Designing a minibinder against CmtR

The target is the HTH-type transcriptional regulator CmtR.

Target sequence: MLTCDVRESALARLGRALADPTRCRILVALLDGVCYPGQLASHLGLTRSNVSNHLSCLRGCGLVVASYEGRQVRYALADSHLARALSELVQVVLAVDTGQPCGGEQTTFGDKDDVPASR

Starting binder sequence: NSQEPEDELDYLLIMAFTEAGELKAKEPSKSGAYYVMRFFEENAKEVNEYMSEEDKADAIRVA

This is the structural model for those sequences.
């Protein structure tokens, strides 16, 4: 049974995953076709352990899947709808500065990765 | 057959974090770091072949 509660729960789960800036960077890199942990690490300037720890969390949350070719591990977004939604989300321009931080993950005012102005 | 050393490192890290996450969910009184260290001890031959001491320390720190 797919009720409003199920969809709201899924959105909340996605929101908790997205509240971490490093996981957001990994998800964007996956959208761009970077699928191997070592490439993610070098591309993002992160350690391999840091990347693999976050990938494990994203996999546990159901946002990514791992494929194995021997010992080579390839990651992908778990669902094409998720990929399309993330593609749209990264284009959103947050136009209003309310002066109030969002709660939860201790988001600071003016998120460092936000690039609102150049459009 | 033959695999790049970096692929082996990434494989071990993924296995360690996956197992640690599963075990922590079952027994949350132990930390993720505890379970990662246990994985390294249980797989010492392969871990010592492909992971430096810095790699192991970093994995423990982020767990």
């Amino acid at each position: 049974m797919l009720t409003c509660d199920v969809r709201e729960s899924a959105l909340a789960r996605l929101g908790r995953a997205l509240a971490d800036p490093t996981r957001c960077r990994i998800l964007v890199a996956l959208l761009d076709g970077v699928c191997y942990p070592g490439q993610l690490a070098s591309h993002l300037g992160l350690t391999r352990s840091n990347v693999s720890n976050h990938l494990s969390c994203l996999r546990g949350c159901g946002l990514v899947v791992a494929s194995y070719e021997g010992r080579q591990v390839r990651y992908a977004l778990a669902d094409s709808h998720l990929a399309r939604a993330l593609s749209e989300l990264v284009q959103v321009v947050l136009a209003v500065d309310t002066g109030q931080p969002c709660g939860g993950e201790q988001t600071t005012f003016g998120d460092k990765d936000d690039v609102p102005a150049s459009r | 057959n033959s695999q790049e050393p970096e692929d082996e490192l990434d494989y071990l890290l993924i296995m360690a974090f996956t197992e640690a996450g599963e075990l922590k969910a079952k027994e949350p009184s132990k930390s993720g770091a505890y379970y990662v260290m246990r994985f390294f001890e249980e797989n010492a031959k392969e871990v010592n072949e492909y992971m430096s001491e810095e790699d192991k320390a970093d994995a423990i720190r982020v767990a």

All structures and binding outcomes here are computed predictions, not laboratory measurements.

1. Problem: Is binding impaired by L13S/V62S? Solution: Yes, it is predicted to be severely impaired, so the starting design stays. In binder helix 1, L13 rests against target R48 and S49, whereas serine only grazes target S49 and S52. In helix 3, binder S62 keeps valine's backbone hydrogen bond to target N53 but loses its packing against S49 and N53. Both mutations remove nonpolar bulk, which probably leaves this patch poorly covered.

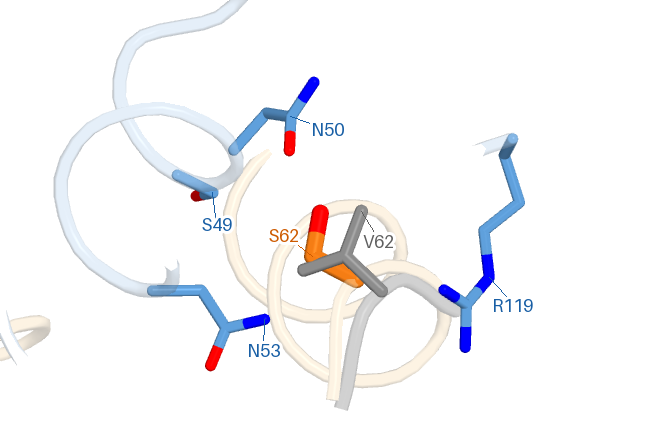
V62S near target S49, N50 and N53, with the old binder laid onto the new pose, the old side chain gray, the new one orange and target residues blue. In every panel, a dashed line is a polar contact in that particular model; the text counts only contacts that most of the models share.

2. Problem: Is the E6W/E46Y version a better binder than the best design so far? Solution: No, it is predicted to be poorer and is set aside. Binder E6 in helix 1 and E46 in helix 2 form salt bridges with target R48 and R71, respectively. The tryptophan still touches R48 and the tyrosine hydrogen-bonds to R71, but neutral rings may be poor substitutes for charge pairing. Binder M15 also loses contact with target Y68.

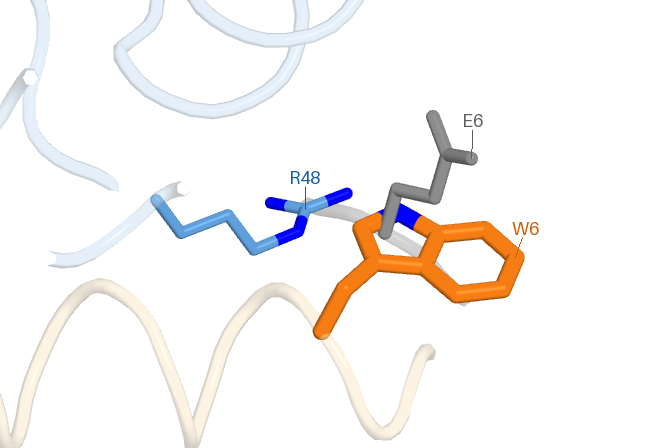
E6W beside target R48.

3. Problem: Would E8Q/L13K hurt how this binder sticks to the target? Solution: Yes, it is predicted to hurt badly, and neither mutation is kept. The variant cannot be placed reliably, so its contacts are unknown. Glutamine lacks the charge that pairs binder E8 with target R71, and lysine at binder position 13 might be repelled by target R48.

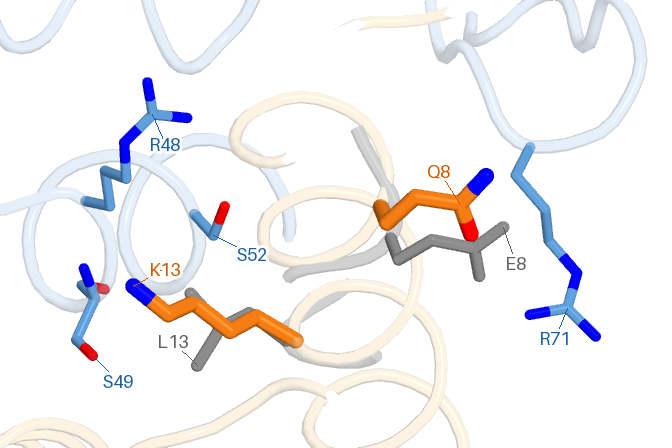
L13K and E8Q with target R48, S49, S52 and R71, the variant laid onto the earlier design's pose.

4. Problem: Would E8D/A59L help or hurt the interaction? Solution: It is predicted to hurt greatly, and the pair is dropped. Binder D8 preserves the salt bridge to target R71. In helix 3, binder A59 has a backbone hydrogen bond to target S49, which leucine reduces to a faint touch. The larger side chain may keep this helix from settling closely, although binder F17 gains contact with target S56.

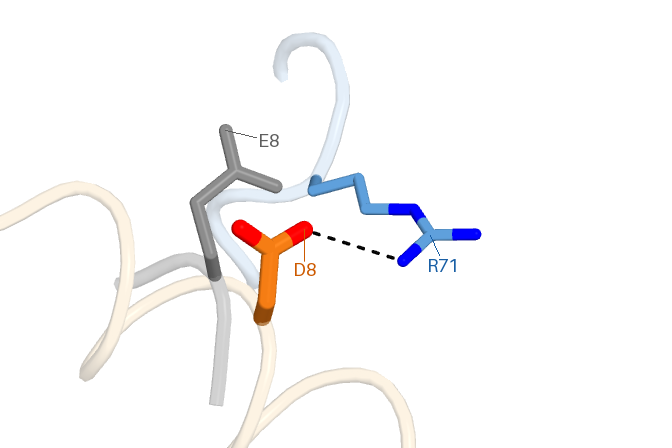
E8D beside target R71.

5. Problem: Is binding impaired by L9Y/L13F? Solution: Yes, predicted binding is far weaker, so both leucines stay. Binder L9 and L13 lie against target R48, with L13 also reaching S49. Aromatic rings may be too bulky here, but the variant has no dependable pose in which to check that.

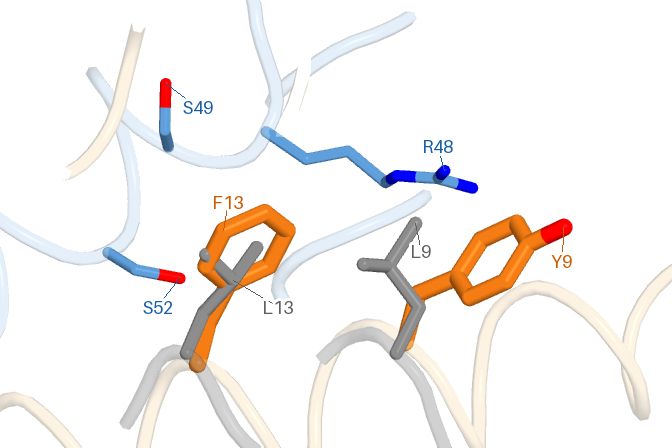
L13F and L9Y with target R48, S49 and S52.

6. Problem: Does L9E/D58E make a better binder than the best design so far? Solution: No, it makes a poorer one in the model and is rejected. Binder E9 loses leucine's contact with target R48 and forms no steady salt bridge in return. In helix 3, binder E58 keeps aspartate's hydrogen bond to target T47 and its contact with T47 and S49. Position 9 therefore looks the likelier cause, though it is not tested alone.

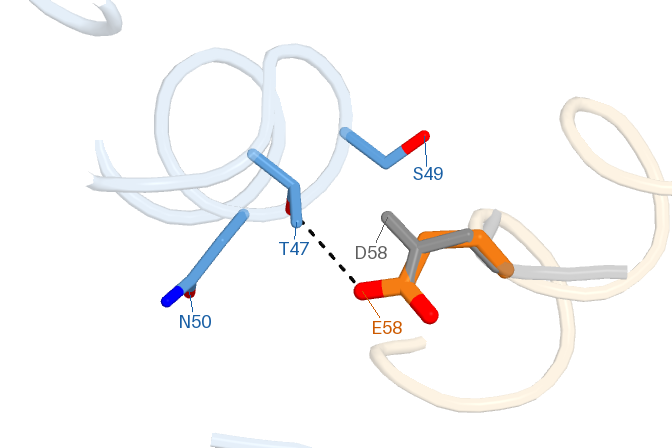
D58E with target T47, S49 and N50.

7. Problem: Would D10Q/I14Q hurt the binder's hold on the target? Solution: Yes, it is expected to hurt and is not adopted. In helix 1, binder D10 touches target P37, hydrogen-bonds to the G38 backbone and pairs with the charge of R48; glutamine merely rests against P37 and G38. Binder Q14 keeps isoleucine's contact with target V73 and Y75 and adds a hydrogen bond to Y75. That gain apparently cannot offset the losses, which extend to packing at target S49 and N53.

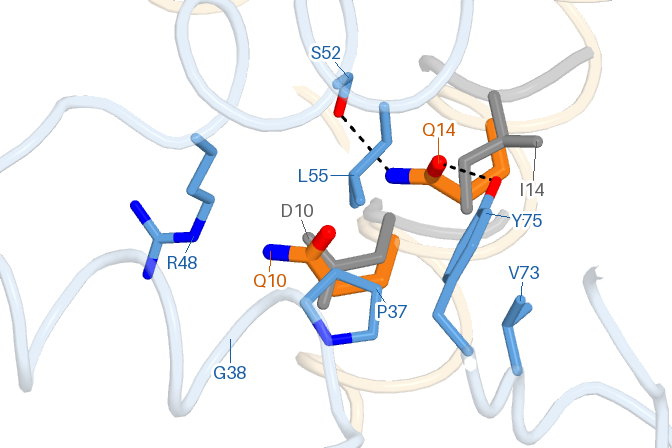
I14Q and D10Q with target P37, G38, R48, V73 and Y75.

8. Problem: Would E6K/A59L help or hurt the interaction? Solution: It hurts sharply in the prediction and is discarded. Binder K6 replaces a salt bridge to target R48 with a nearby like charge, and L59 again only brushes target S49. Packing of binder D10 against target R48 and binder M15 against target Y68 also disappears. Repulsion and crowding may both contribute.

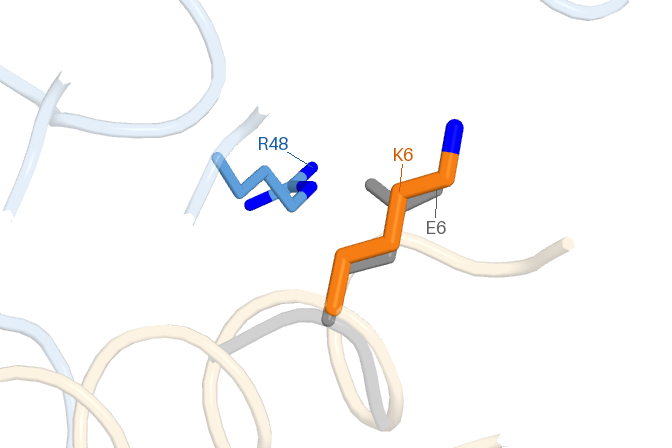
E6K beside target R48.

9. Problem: Is binding impaired by E8Y/L13P? Solution: Yes, the computed loss is large, and the starting design stands. No trustworthy pose emerges. Tyrosine cannot reproduce the salt bridge from binder E8 to target R71, and proline, lacking a backbone amide hydrogen, may distort helix 1 where it meets target R48 and S49.

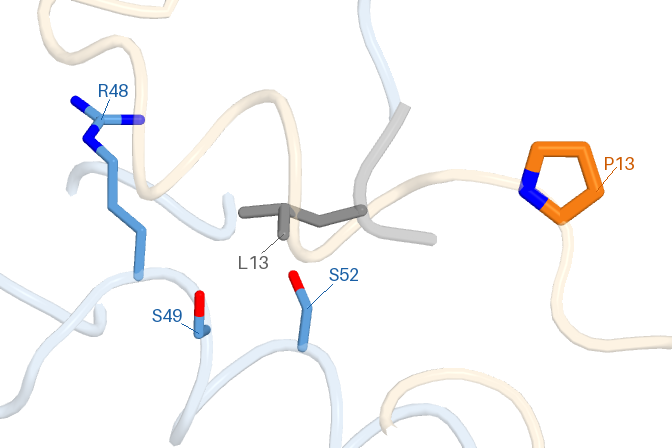
L13P with target R48, S49 and S52, the variant laid onto the earlier design's pose.

10. Problem: Is the E8T/G21R version a better binder than the best design so far? Solution: Yes, it is predicted to be better, and both mutations are carried forward. Binder G21 in helix 1 has no stable contact, whereas arginine hydrogen-bonds to target N53, including its backbone, and to S56, while lying against S56 and C57. Binder T8 gives up the salt bridge to target R71, which binder D7 now touches. Arginine's long reach to the target helix plausibly outweighs that loss, though the mutations are not tested separately.

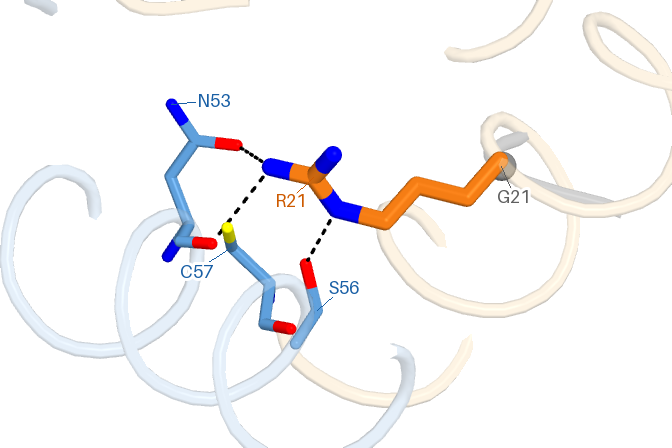
G21R with target N53, S56 and C57.

11. Problem: Would I14D/G32M hurt how this binder sticks to the target? Solution: No, it is actually predicted to help, and this becomes the best design so far. Binder D14 retains isoleucine's contact with target V73 and Y75, and adds a salt bridge to R59 and hydrogen bonds to Y68 and Y75. An arginine and tyrosine hydroxyls are natural partners for a carboxylate. Binder position 32, in helix 2, has no lasting target contact before or after, so D14 is the likelier source of the gain.

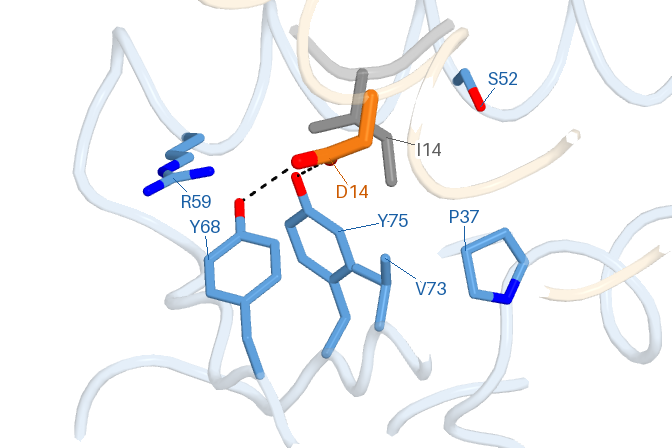
I14D with target R59, Y68, V73 and Y75.

12. Problem: Would D10V/F17H help or hurt the interaction? Solution: It is predicted to hurt severely and is not kept. The variant's placement is too uncertain to read contacts from. Valine cannot supply the polar bonds from binder D10 to target G38 and R48. Histidine is more polar than binder F17 in helix 1 and may cover target S49, S52 and N53 less well.

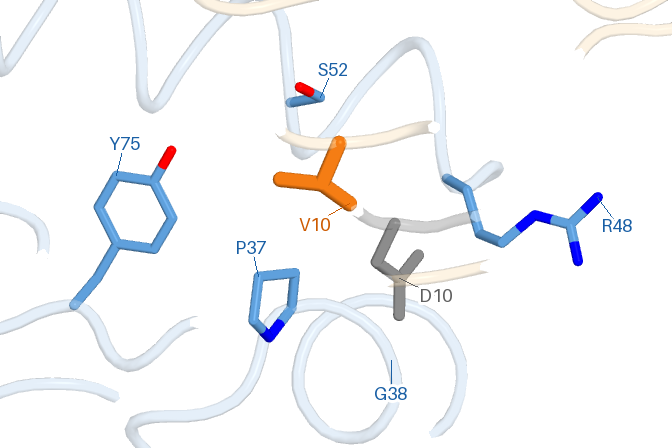
D10V with target P37, G38 and R48.

13. Problem: Is binding impaired by D7N/M32G? Solution: No, predicted binding is preserved, but without a gain the design stays unchanged. In helix 1, binder N7 settles against target R71 and Q72, which D7 only skims. Binder position 32 still has no steady contact. Restoring its glycine at no evident cost supports the inference that I14D drives the gain in trial 11.

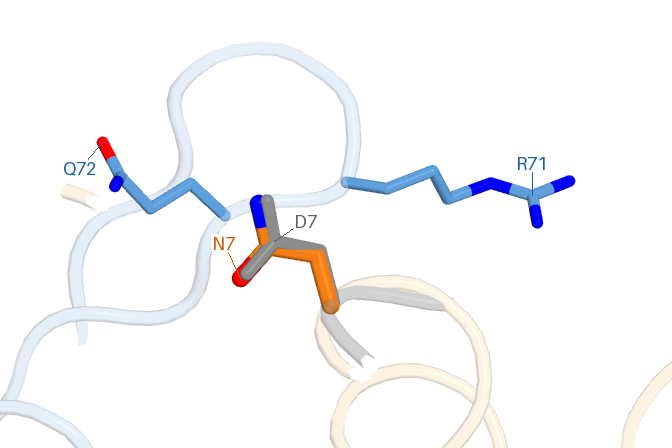
D7N with target R71 and Q72.

14. Problem: Does F17V/E46D make a better binder than the best design so far? Solution: No, it is modelled as far poorer and is dropped. Binder V17 touches target S56 but abandons the S49, S52 and N53 surface that phenylalanine covers. Binder R21 also loses a hydrogen bond to target N53, and binder D14 its packing against target Y75. Since binder D46 keeps the salt bridge to target R71, the missing ring is the main suspect.

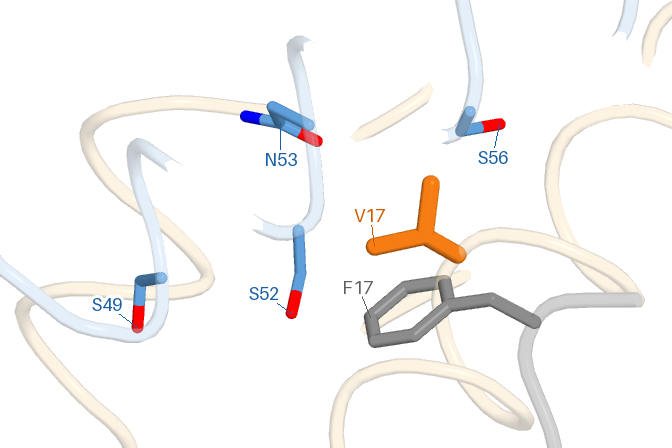
F17V with target S49, S52, N53 and S56.

15. Problem: Would D10E/F17T hurt the binder's hold on the target? Solution: Yes, it is expected to hurt greatly and is rejected. Binder E10 keeps its contacts with target P37 and G38 but, despite its charge, loses the salt bridge to R48. Binder T17 hydrogen-bonds to target S52 yet no longer reaches S49 or N53. A small polar group seems unable to replace the broad ring, though either mutation could contribute.

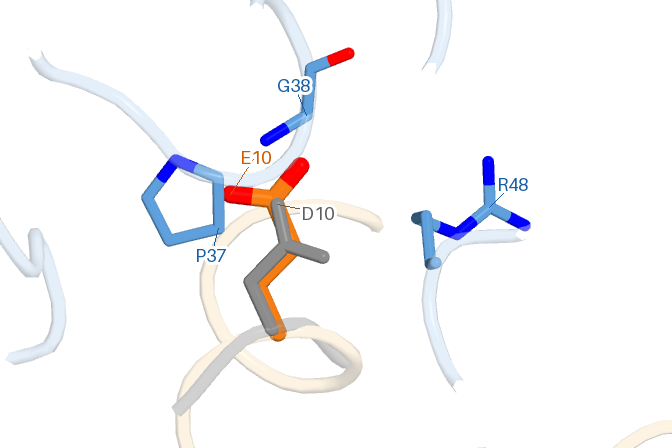
D10E with target P37, G38 and R48.

16. Problem: Would T18Q/V62T help or hurt the interaction? Solution: Neither, really, according to the prediction, so the design is unchanged. In helix 1, binder Q18 makes fuller contact than threonine with target S56 and R59. Binder T62 stays against target S49, shifts its packing from N50 to N53 and loses the backbone hydrogen bond to N53. The gains and losses may cancel.

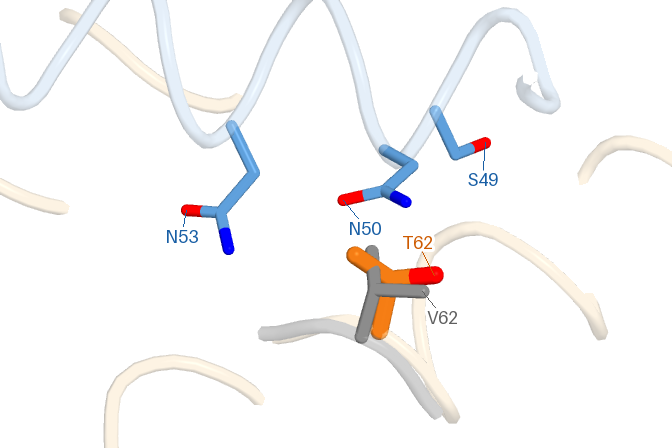
V62T with target S49, N50 and N53.

17. Problem: Is binding impaired by F17L/E46L? Solution: Yes, it is predicted to be impaired, and the pair is left behind. Binder L17 keeps contact with target S52 and N53 while trading S49 for S56. Binder L46 touches target R71 without the former salt bridge, and binder D14, M15 and R21 also lose contacts. The setback is milder than with valine or threonine at position 17, perhaps because leucine better mimics phenylalanine, although the accompanying mutations differ.

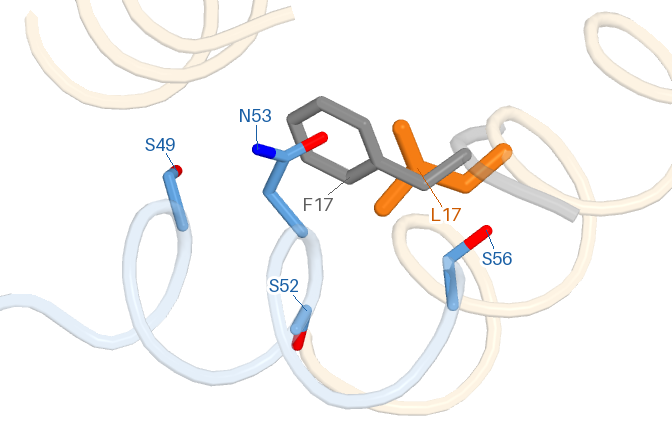
F17L with target S49, S52, N53 and S56.

18. Problem: Is the D10M/V62Q version a better binder than the best design so far? Solution: No, they are predicted to be on par, and it is not adopted. Binder M10 gives up aspartate's hydrogen bond and salt bridge but lies against target P37, G38 and R48. Binder Q62 preserves valine's contacts with target S49, N50 and N53. Packing by a long, flexible side chain may compensate for the lost polar bonds.

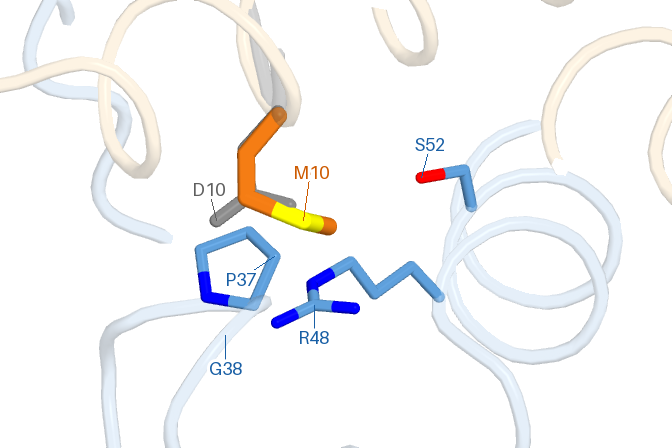
D10M with target P37, G38, R48 and S52.

The overall best design comes from trial 11. It carries E8T/I14D/G21R/G32M and is predicted to bind far better than the start, with a confidently modelled interface.

Final binder sequence: NSQEPEDTLDYLLDMAFTEARELKAKEPSKSMAYYVMRFFEENAKEVNEYMSEEDKADAIRVA

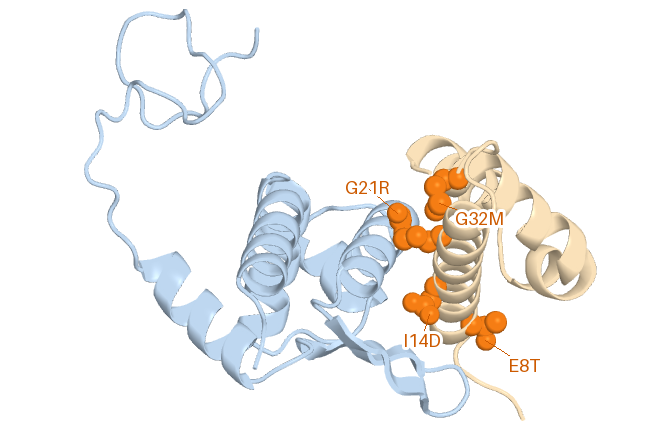
The whole final complex, with the target pale blue, the binder pale orange and side chains that differ from the start as orange spheres.

The predictions favor a binder whose helix 1 combines nonpolar coverage with well-placed charges, although paired mutations make each position's role an inference. The gains come with aspartate at binder position 14, facing target R59, Y68 and Y75, and arginine at 21, reaching target N53, S56 and C57. Binder L13 and F17 appear worth keeping over the target helix from R48 to N53, since every variant that replaces either has weaker predicted binding.

Around this center, the predictions favor an acid at binder position 6 and leucine at 9 for target R48, and an acid at 46 for target R71. In helix 3, they favor keeping D58 near target T47, a small residue at 59, and enough bulk at 62 to reach target S49. Binder position 10 accepts aspartate or methionine, position 8 need not be acidic, and 7, 18 and 32 seem tolerant of the changes tried. The changes to avoid are those that accompany predicted losses: a positive charge beside target R48, a small, aromatic or helix-breaking residue at binder position 13, a smaller or more polar side chain at 17, and added bulk at 59.